# Side-chain swaps in a minibinder against an NTF2-related export protein

The starting design is a 73-residue minibinder with two helices, and it has no reliably modelled position on its target, an NTF2-related export protein from Coccoidea. All structures and binding outcomes here are computed predictions, and none comes from an assay.

Target sequence: MFSNRKDQVAANKLESSHELSLAEEFVQVYFDKLDKQQYPTVSRLYLPDALLVWNGIATSGADKIQQFLSQLPPSSHTIMSIDSQRMQENASGNKSFLIQIGGVVRYKDYSSKQFFQTFFTTMTEGKYKITVDHYRCLGGTP

Starting design: MSALEQLRRLRKRFKEQFRQIMRMYTKQLEEALKEGDNERAKEIREAMKNLRRAFKSYKRVLDEIEREIREAQ

The two are predicted to dock like this:
């Protein structure tokens, strides 16, 4: 009983730390590919029927999201904060995560702007996929 | 399917998920209290508090996204 409780607490902490590390890795990959204009690679991080809301402009579908992102000026994102909130789903193994990001973005030929982004994700077969992506930058849009 | 309908379905899914997990914690809390396991009960109450906070955050973000879509139309 007693060692089981300590082992369970340690196991829960290890699982939470691992999931946070995966979320941080996902975010780094996302912006690395986006800021390198590798739009097909970015598109594959979205589920086929995902929703992007970019400064209030809604785009549905991974292919349409790819087209939308490719029309934006080149960007450089600096990540200053990442928070992840897990909601454990049922025994089917699907988990839902909310990943909240804050930082600064610079679009080519524009001044730097503060941005906030939220990924609604699901984890399937060990990989995060985006179901809803909410992006805002302060001070307007390119 | 419209962006607003996609958000409505996501909101419904989160509500059901929240209810399922909260029912699980409620059962586990009842078991811990019956066994006199006060440390486990404390851990479960903290988890429930965190889940309520997470669900409130999810709802607030979804409300913000919906408002932005409507204002852009």
């Amino acid at each position: 009983m007693f060692s089981n409780r300590k082992d369970q607490v340690a196991a829960n902490k290890l699982e939470s730390s691992h999931e946070l590390s995966l979320a941080e890795e996902f975010v780094q990959v996302y912006f690395d590919k986006l800021d390198k204009q590798q739009y097909p690679t970015v598109s594959r991080l979205y589920l086929p029927d995902a929703l992007l809301v970019w400064n209030g402009i809604a785009t549905s579908g991974a292919d349409k999201i790819q087209q939308f992102l490719s029309q934006l000026p080149p960007s450089s994102h600096t990540i200053m904060s990442i928070d992840s909130q897990r909601m454990q789903e049922n025994a089917s193994g699907n988990k839902s995560f909310l990943i909240q990001i804050g930082g600064v973005v610079r679009y080519k030929d524009y001044s730097s702007k503060q941005f906030f982004q939220t990924f609604f994700t699901t984890m399937t077969e060990g990989k995060y996929k985006i179901t809803v992506d909410h992006y805002r930058c302060l001070g307007g849009t390119p | 399917m419209s962006a607003l309908e996609q958000l409505r379905r996501l909101r419904k899914r989160f509500k059901e998920q929240f209810r399922q997990i909260m029912r699980m914690y409620t059962k586990q809390l009842e078991e811990a209290l019956k066994e006199g396991d006060n440390e486990r009960a404390k851990e479960i109450r903290e988890a429930m508090k965190n889940l309520r906070r997470a669900f409130k955050s999810y709802k607030r973000v979804l409300d913000e996204i919906e408002r932005e879509i409507r204002e852009a139309q």

Each trial modifies the parent sequence, meaning the best design up to that point. Residues are the binder's unless identified as the target's.

## Trial 1: Q to N at position 6

Q6, in the first helix, has no assignable contacts. When the shorter N is introduced, predicted binding holds steady. The placement remains uncertain, and the parent sequence stays.

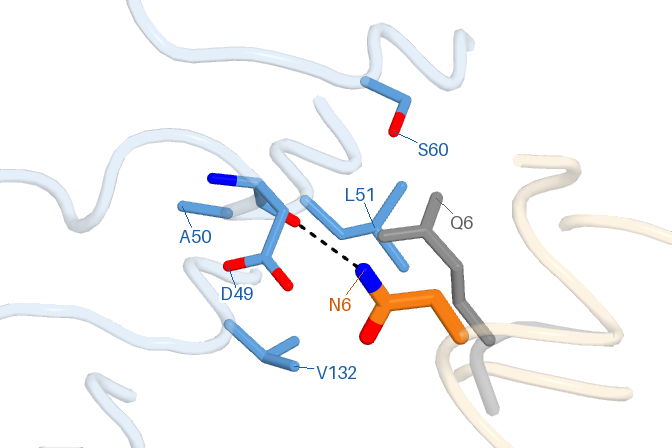
Q to N at position 6 near target D49, L51 and S60, with the old side chain gray, the new one orange and target residues blue. In every panel, a dashed line is a polar contact in that particular model; the text counts only contacts that most of the models share.

## Trial 2: E to Y at position 39

E39, in the second helix, also has no known partner. The predicted effect of this acidic-to-aromatic swap is neutral. The binder still does not settle, and the swap is dropped.

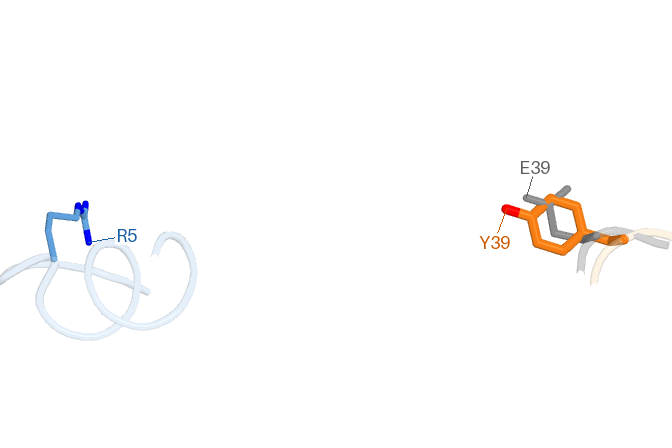
E to Y at position 39, with target R5.

## Trial 3: F to I at position 55 and E to Q at position 68

Neither second-helix residue has defined contacts. Predicted affinity after removing the ring and the charge stands below that of the parent sequence. With no dependable pose, neither swap can be singled out, and both are discarded.

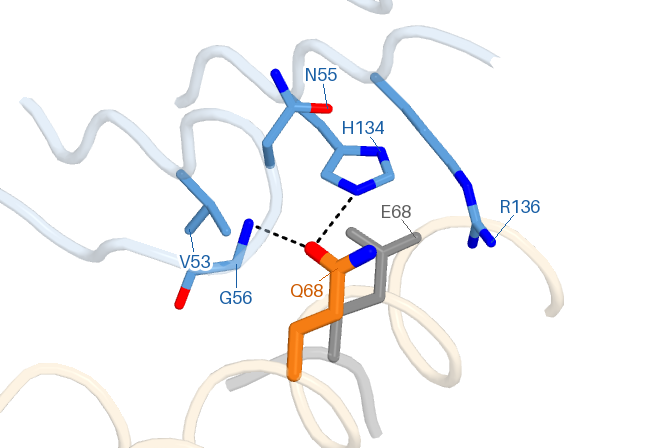
E to Q at position 68, with target V53, H134 and R136.

## Trial 4: Q to N at position 17

Q17 lies in the first helix, its partners unknown. For the shorter amide, predicted binding is steady. No clear pose emerges, and Q17 stays.

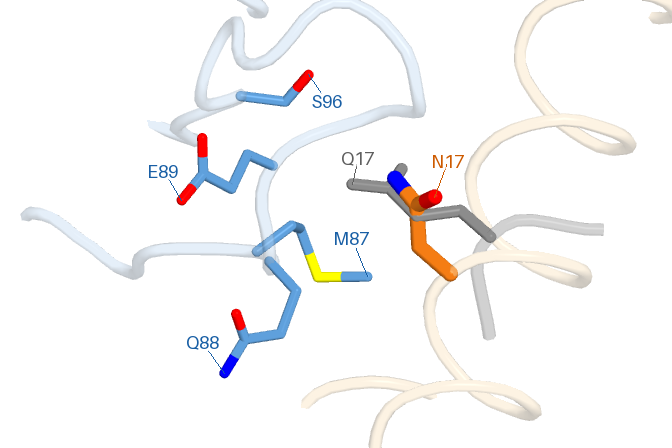
Q to N at position 17, with target M87, Q88, E89 and S96.

## Trial 5: L to F at position 7

L7 is a first-helix hydrophobic residue without established contacts. The bulkier F weakens predicted binding. The pose remains too uncertain to show why, and L7 stays.

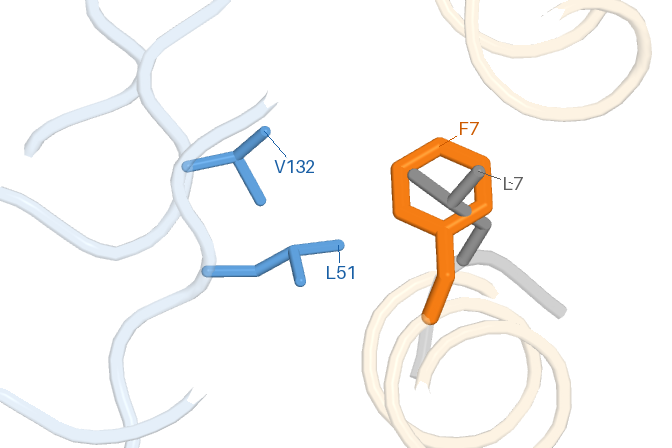
L to F at position 7, with target L51 and V132.

## Trial 6: I to V at position 69

I69, near the end of the second helix, has no assignable partner. When V is introduced, predicted binding improves greatly. The binder now adopts a credible pose, with V69 against target V53. Losing a methyl group may let the helix seat closer to that strand. This variant becomes the parent sequence.

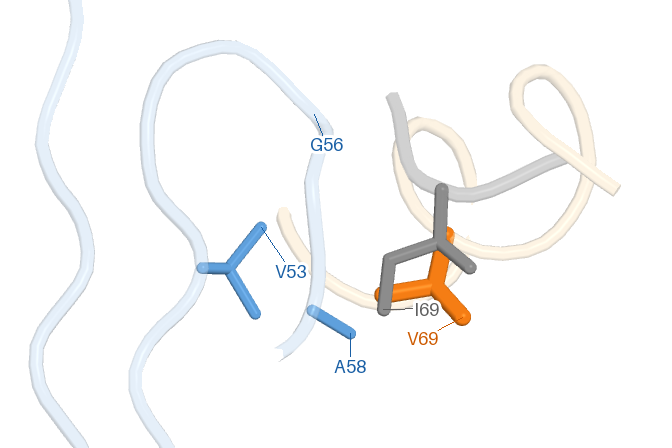
I to V at position 69, with target V53, G56 and A58.

## Trial 7: Q to V at position 6

In the parent sequence, Q6 hydrogen-bonds to target S60. The predicted effect of V is negative. V6 rests on target L51, and the backbone of M1 bonds to target S60 instead. This apparently fails to replace a polar side chain, so Q6 stays.

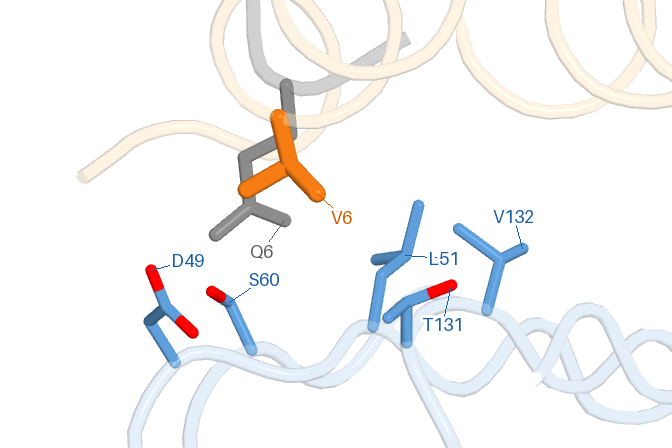
Q to V at position 6, with target D49, L51 and S60.

## Trial 8: F to K at position 55

F55 lies against target M87. Predicted affinity with K stands below that of the parent sequence. K55 finds no lasting contact, probably because a charged, flexible chain is a poor partner for methionine. F55 stays.

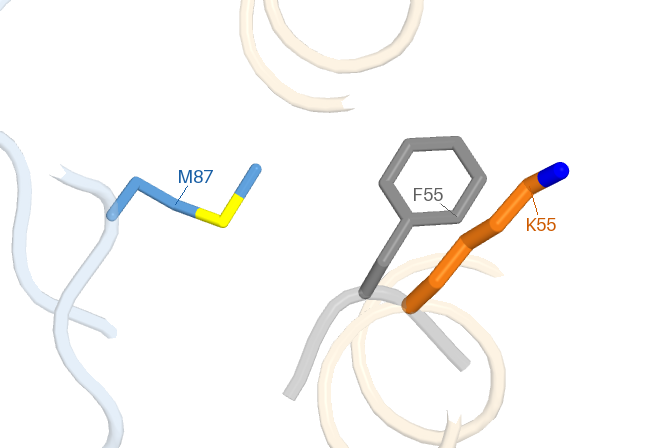
F to K at position 55, with target M87.

## Trial 9: E to W at position 35

E35, in the first helix, forms a salt bridge with target R5. For W, predicted binding is steady. W35 has no stable partner, while Q6, Y25 and E68 gain contacts with target L51, Q88 and G56, respectively. The bridge seems dispensable or offset by these gains. The swap is not kept.

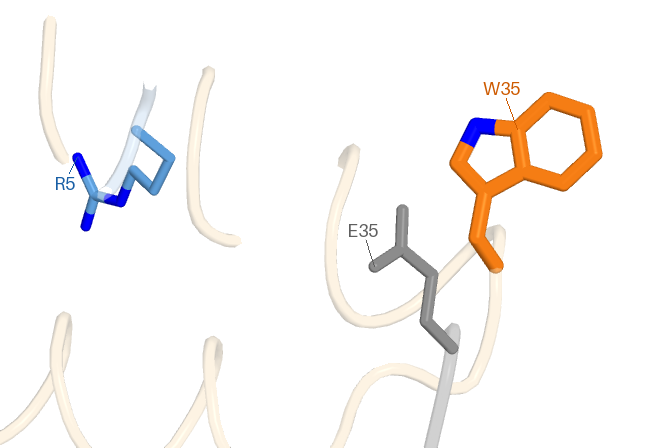
E to W at position 35, with target R5.

## Trial 10: L to Q at position 7

L7 now packs against target L51. The swap to Q sharply weakens predicted binding, and the pose becomes unreliable. Given the earlier result with F, the site appears to need both hydrophobicity and leucine's shape. L7 stays.

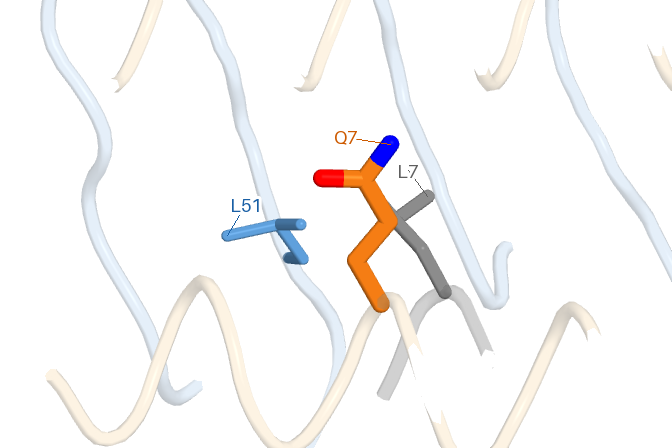
L to Q at position 7, with target L51.

## Trial 11: Y to M at position 58

Y58, in the second helix, touches target M87, F97, L98 and F120 and hydrogen-bonds to the target backbone at Q85, S96 and L98. When M is introduced, predicted binding declines steeply. No dependable pose remains. Methionine offers neither the ring nor the hydroxyl, which plausibly anchor this parent sequence. The swap is not adopted.

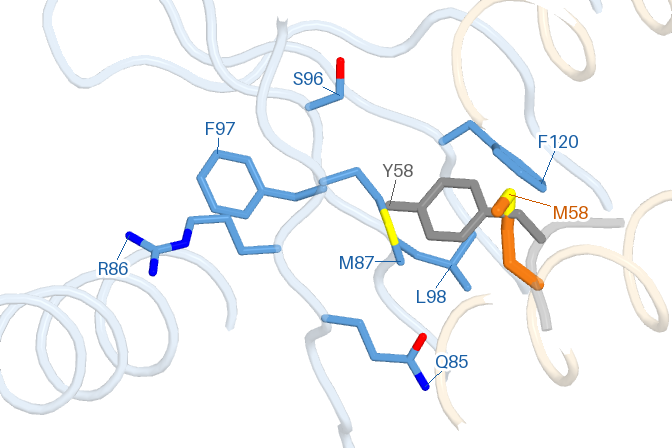
Y to M at position 58, with target Q85, M87, S96, L98 and F120.

## Trial 12: F to I at position 14 and Y to M at position 58

F14, in the first helix, touches target M87, S96 and F120, sharing that patch with Y58. The predicted effect of the pair is positive. I14 keeps target M87 and F120, while M58 meets target Q85, M87, L98 and F120. Q6, L7 and F18 gain contacts with target L51, V132 and M87, respectively, although S57 loses a hydrogen bond to target Q85.

Since M58 alone is so unfavorable, I14 makes the difference in its presence, perhaps by letting both helices settle closer. I14 alone is untested. Both swaps are carried forward.

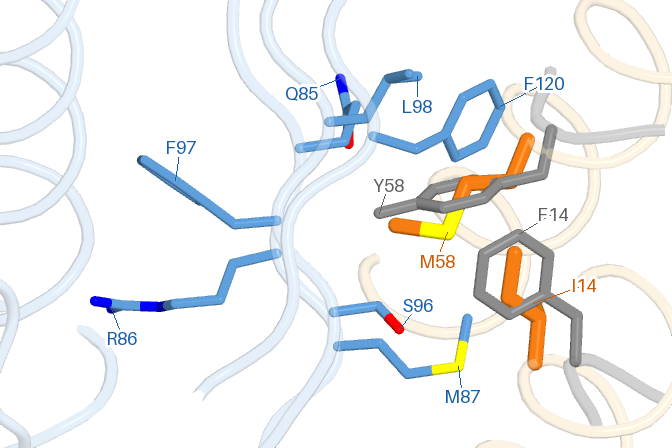
F to I at position 14 and Y to M at position 58, with target M87, L98 and F120.

## Trial 13: F to I at position 55 and M to L at position 58

F55 contacts target M87, and M58 contacts target Q85, M87, L98 and F120. Predicted affinity after these swaps stands far below that of the parent sequence. The binder loses its defined placement. Branched side chains may fit this patch poorly, but the two effects cannot be separated. Neither swap is kept.

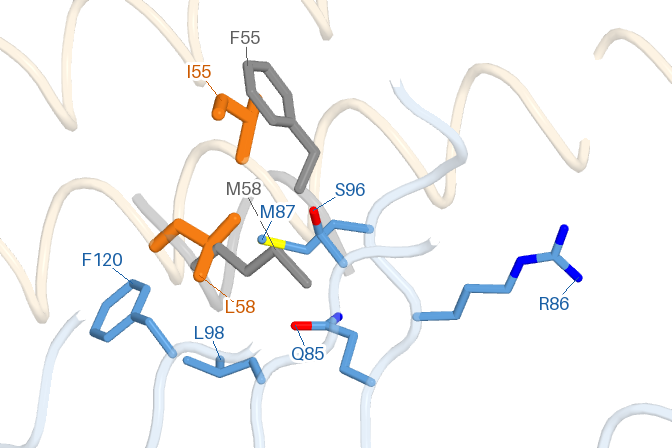
F to I at position 55 and M to L at position 58, with target M87, L98 and F120.

## Trial 14: A to M at position 3

A3, at the start of the first helix, touches target L51. For M, predicted binding is much lower. M3 also reaches target A58 and S60, and Q17 and E68 gain contacts. However, Q6, I21 and V69 lose target L51, E89 and V53, respectively. The extra bulk probably displaces the binder, and A3 stays.

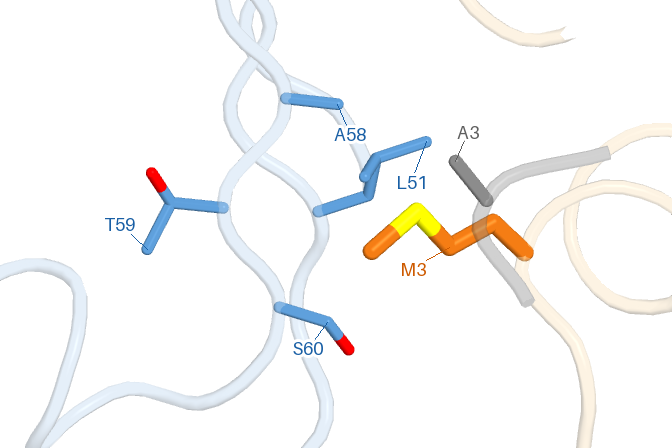
A to M at position 3, with target L51, A58 and S60.

## Trial 15: A to L at position 3

The parent sequence still has A3 against target L51. The swap to L markedly weakens predicted binding. L3 adds target A58, but Q6 and V69 again lose target L51 and V53. The repeated pattern suggests there is room only for a small residue, and A3 is retained.

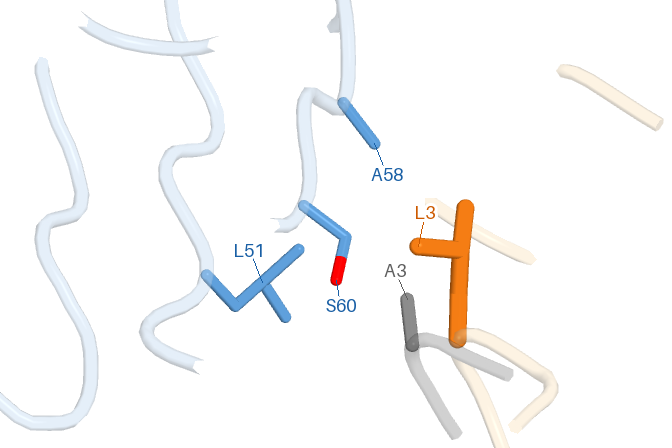
A to L at position 3, with target L51, A58 and S60.

## Trial 16: L to N at position 51

The binder's own L51, in the second helix, rests on target M87. When N is introduced, predicted binding improves. N51 hydrogen-bonds to the backbone of target Q88, and S57 regains its bond to target Q85, while I21 loses target E89. An amide likely suits the exposed backbone where this target strand becomes a loop. N51 enters the parent sequence.

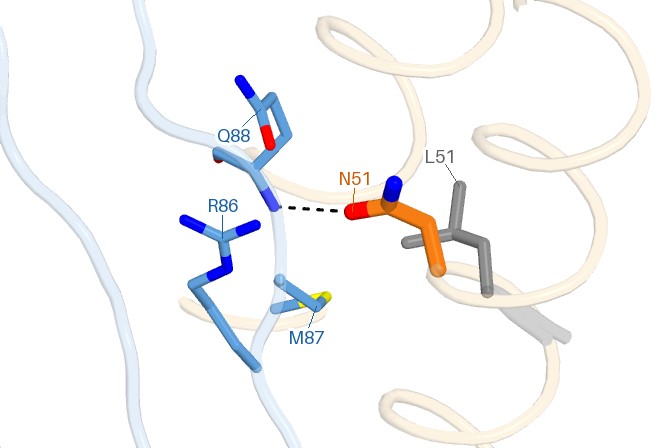
L to N at position 51, with target R86, M87 and Q88.

## Trial 17: M to I at position 58

M58 now contacts target M87, S96, F97, L98 and F120. The predicted effect of I is negative. I58 no longer reaches target S96 or F97, and L7 loses target V132. The shorter, branched chain probably fills the site less well, so M58 stays.

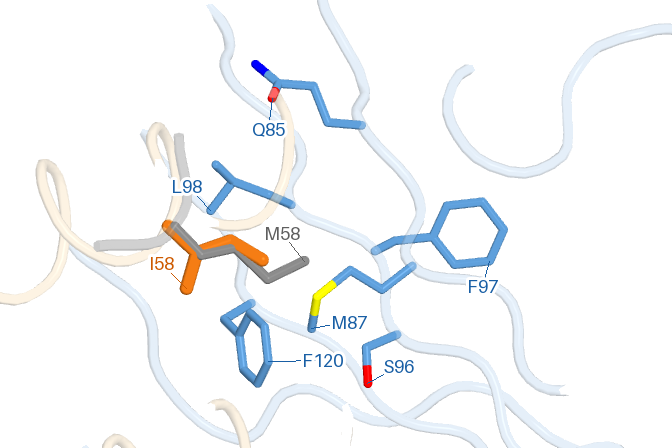
M to I at position 58, with target M87, S96, F97, L98 and F120.

## Trial 18: Q to H at position 6

Q6 touches target L51 and hydrogen-bonds to target S60 and the backbone of target D49. Predicted affinity with H stands level with that of the parent sequence. H6 keeps the target D49 and L51 contacts, touches target A50, and bonds to target T131 instead of S60. L10 also meets target T131. One polar network seems to substitute for another, and Q6 is retained.

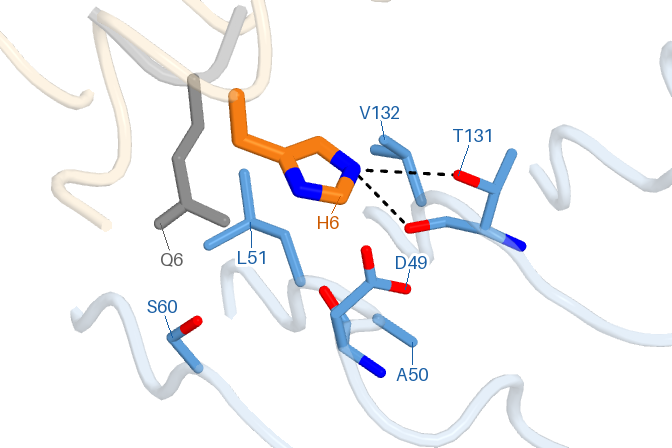
Q to H at position 6, with target D49, A50, L51, S60 and T131.

## Trial 19: Y to L at position 25

Y25, in the first helix, leans on target Q88. For L, predicted binding is higher. L25 only grazes that residue, so the contacts do not explain the gain. Leucine's greater helix propensity may contribute. The swap is kept.

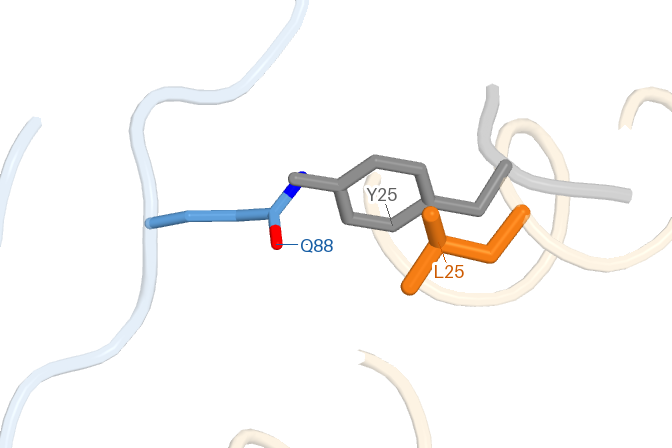
Y to L at position 25, with target Q88.

## The final design

The best design overall carries I14, L25, N51, M58 and V69. Its predicted binding is far better than that of the starting design, and its interface is modelled with confidence.

Final sequence: MSALEQLRRLRKRIKEQFRQIMRMLTKQLEEALKEGDNERAKEIREAMKNNRRAFKSMKRVLDEIEREVREAQ

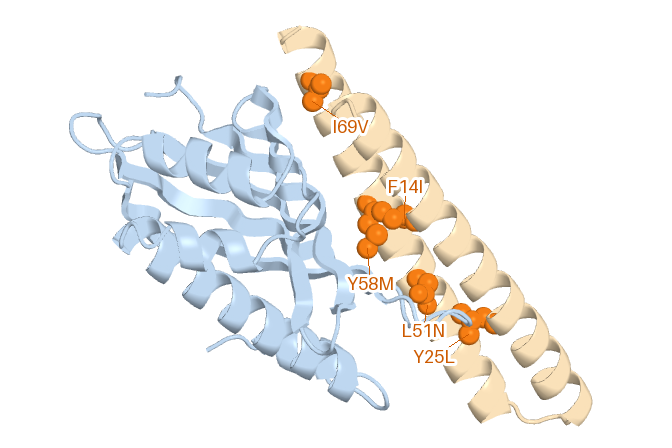
The whole final complex, with the target pale blue, the binder pale orange and side chains that differ from the start as orange spheres.

## What the predictions favor against this target

The predictions favor two helices laid across the target's strands, with a hydrophobic center. I14, F18, I21, F55 and M58 gather around target M87, while L10, I14, M58, V61 and L62 cover target F120. Position 55 favors F over a charged K. Position 58 favors flexible M over branched I, provided I14 accompanies it, since M beside F14 fares far worse than Y.

Near target L51 and V53, size matters: the models prefer a small A3, an aliphatic L7 and a compact V69. Bulk at position 3 and a polar or aromatic residue at position 7 are best avoided.

The rim favors hydrogen bonding, with Q or H rather than V at position 6, and N51 beside target Q88. Nearby, position 25 does better with L than Y. In the final model, Q17 and Q20 bond to target S96 and N90, respectively, and E64 and E68 form salt bridges with target R136, though no trial isolates the value of these bonds.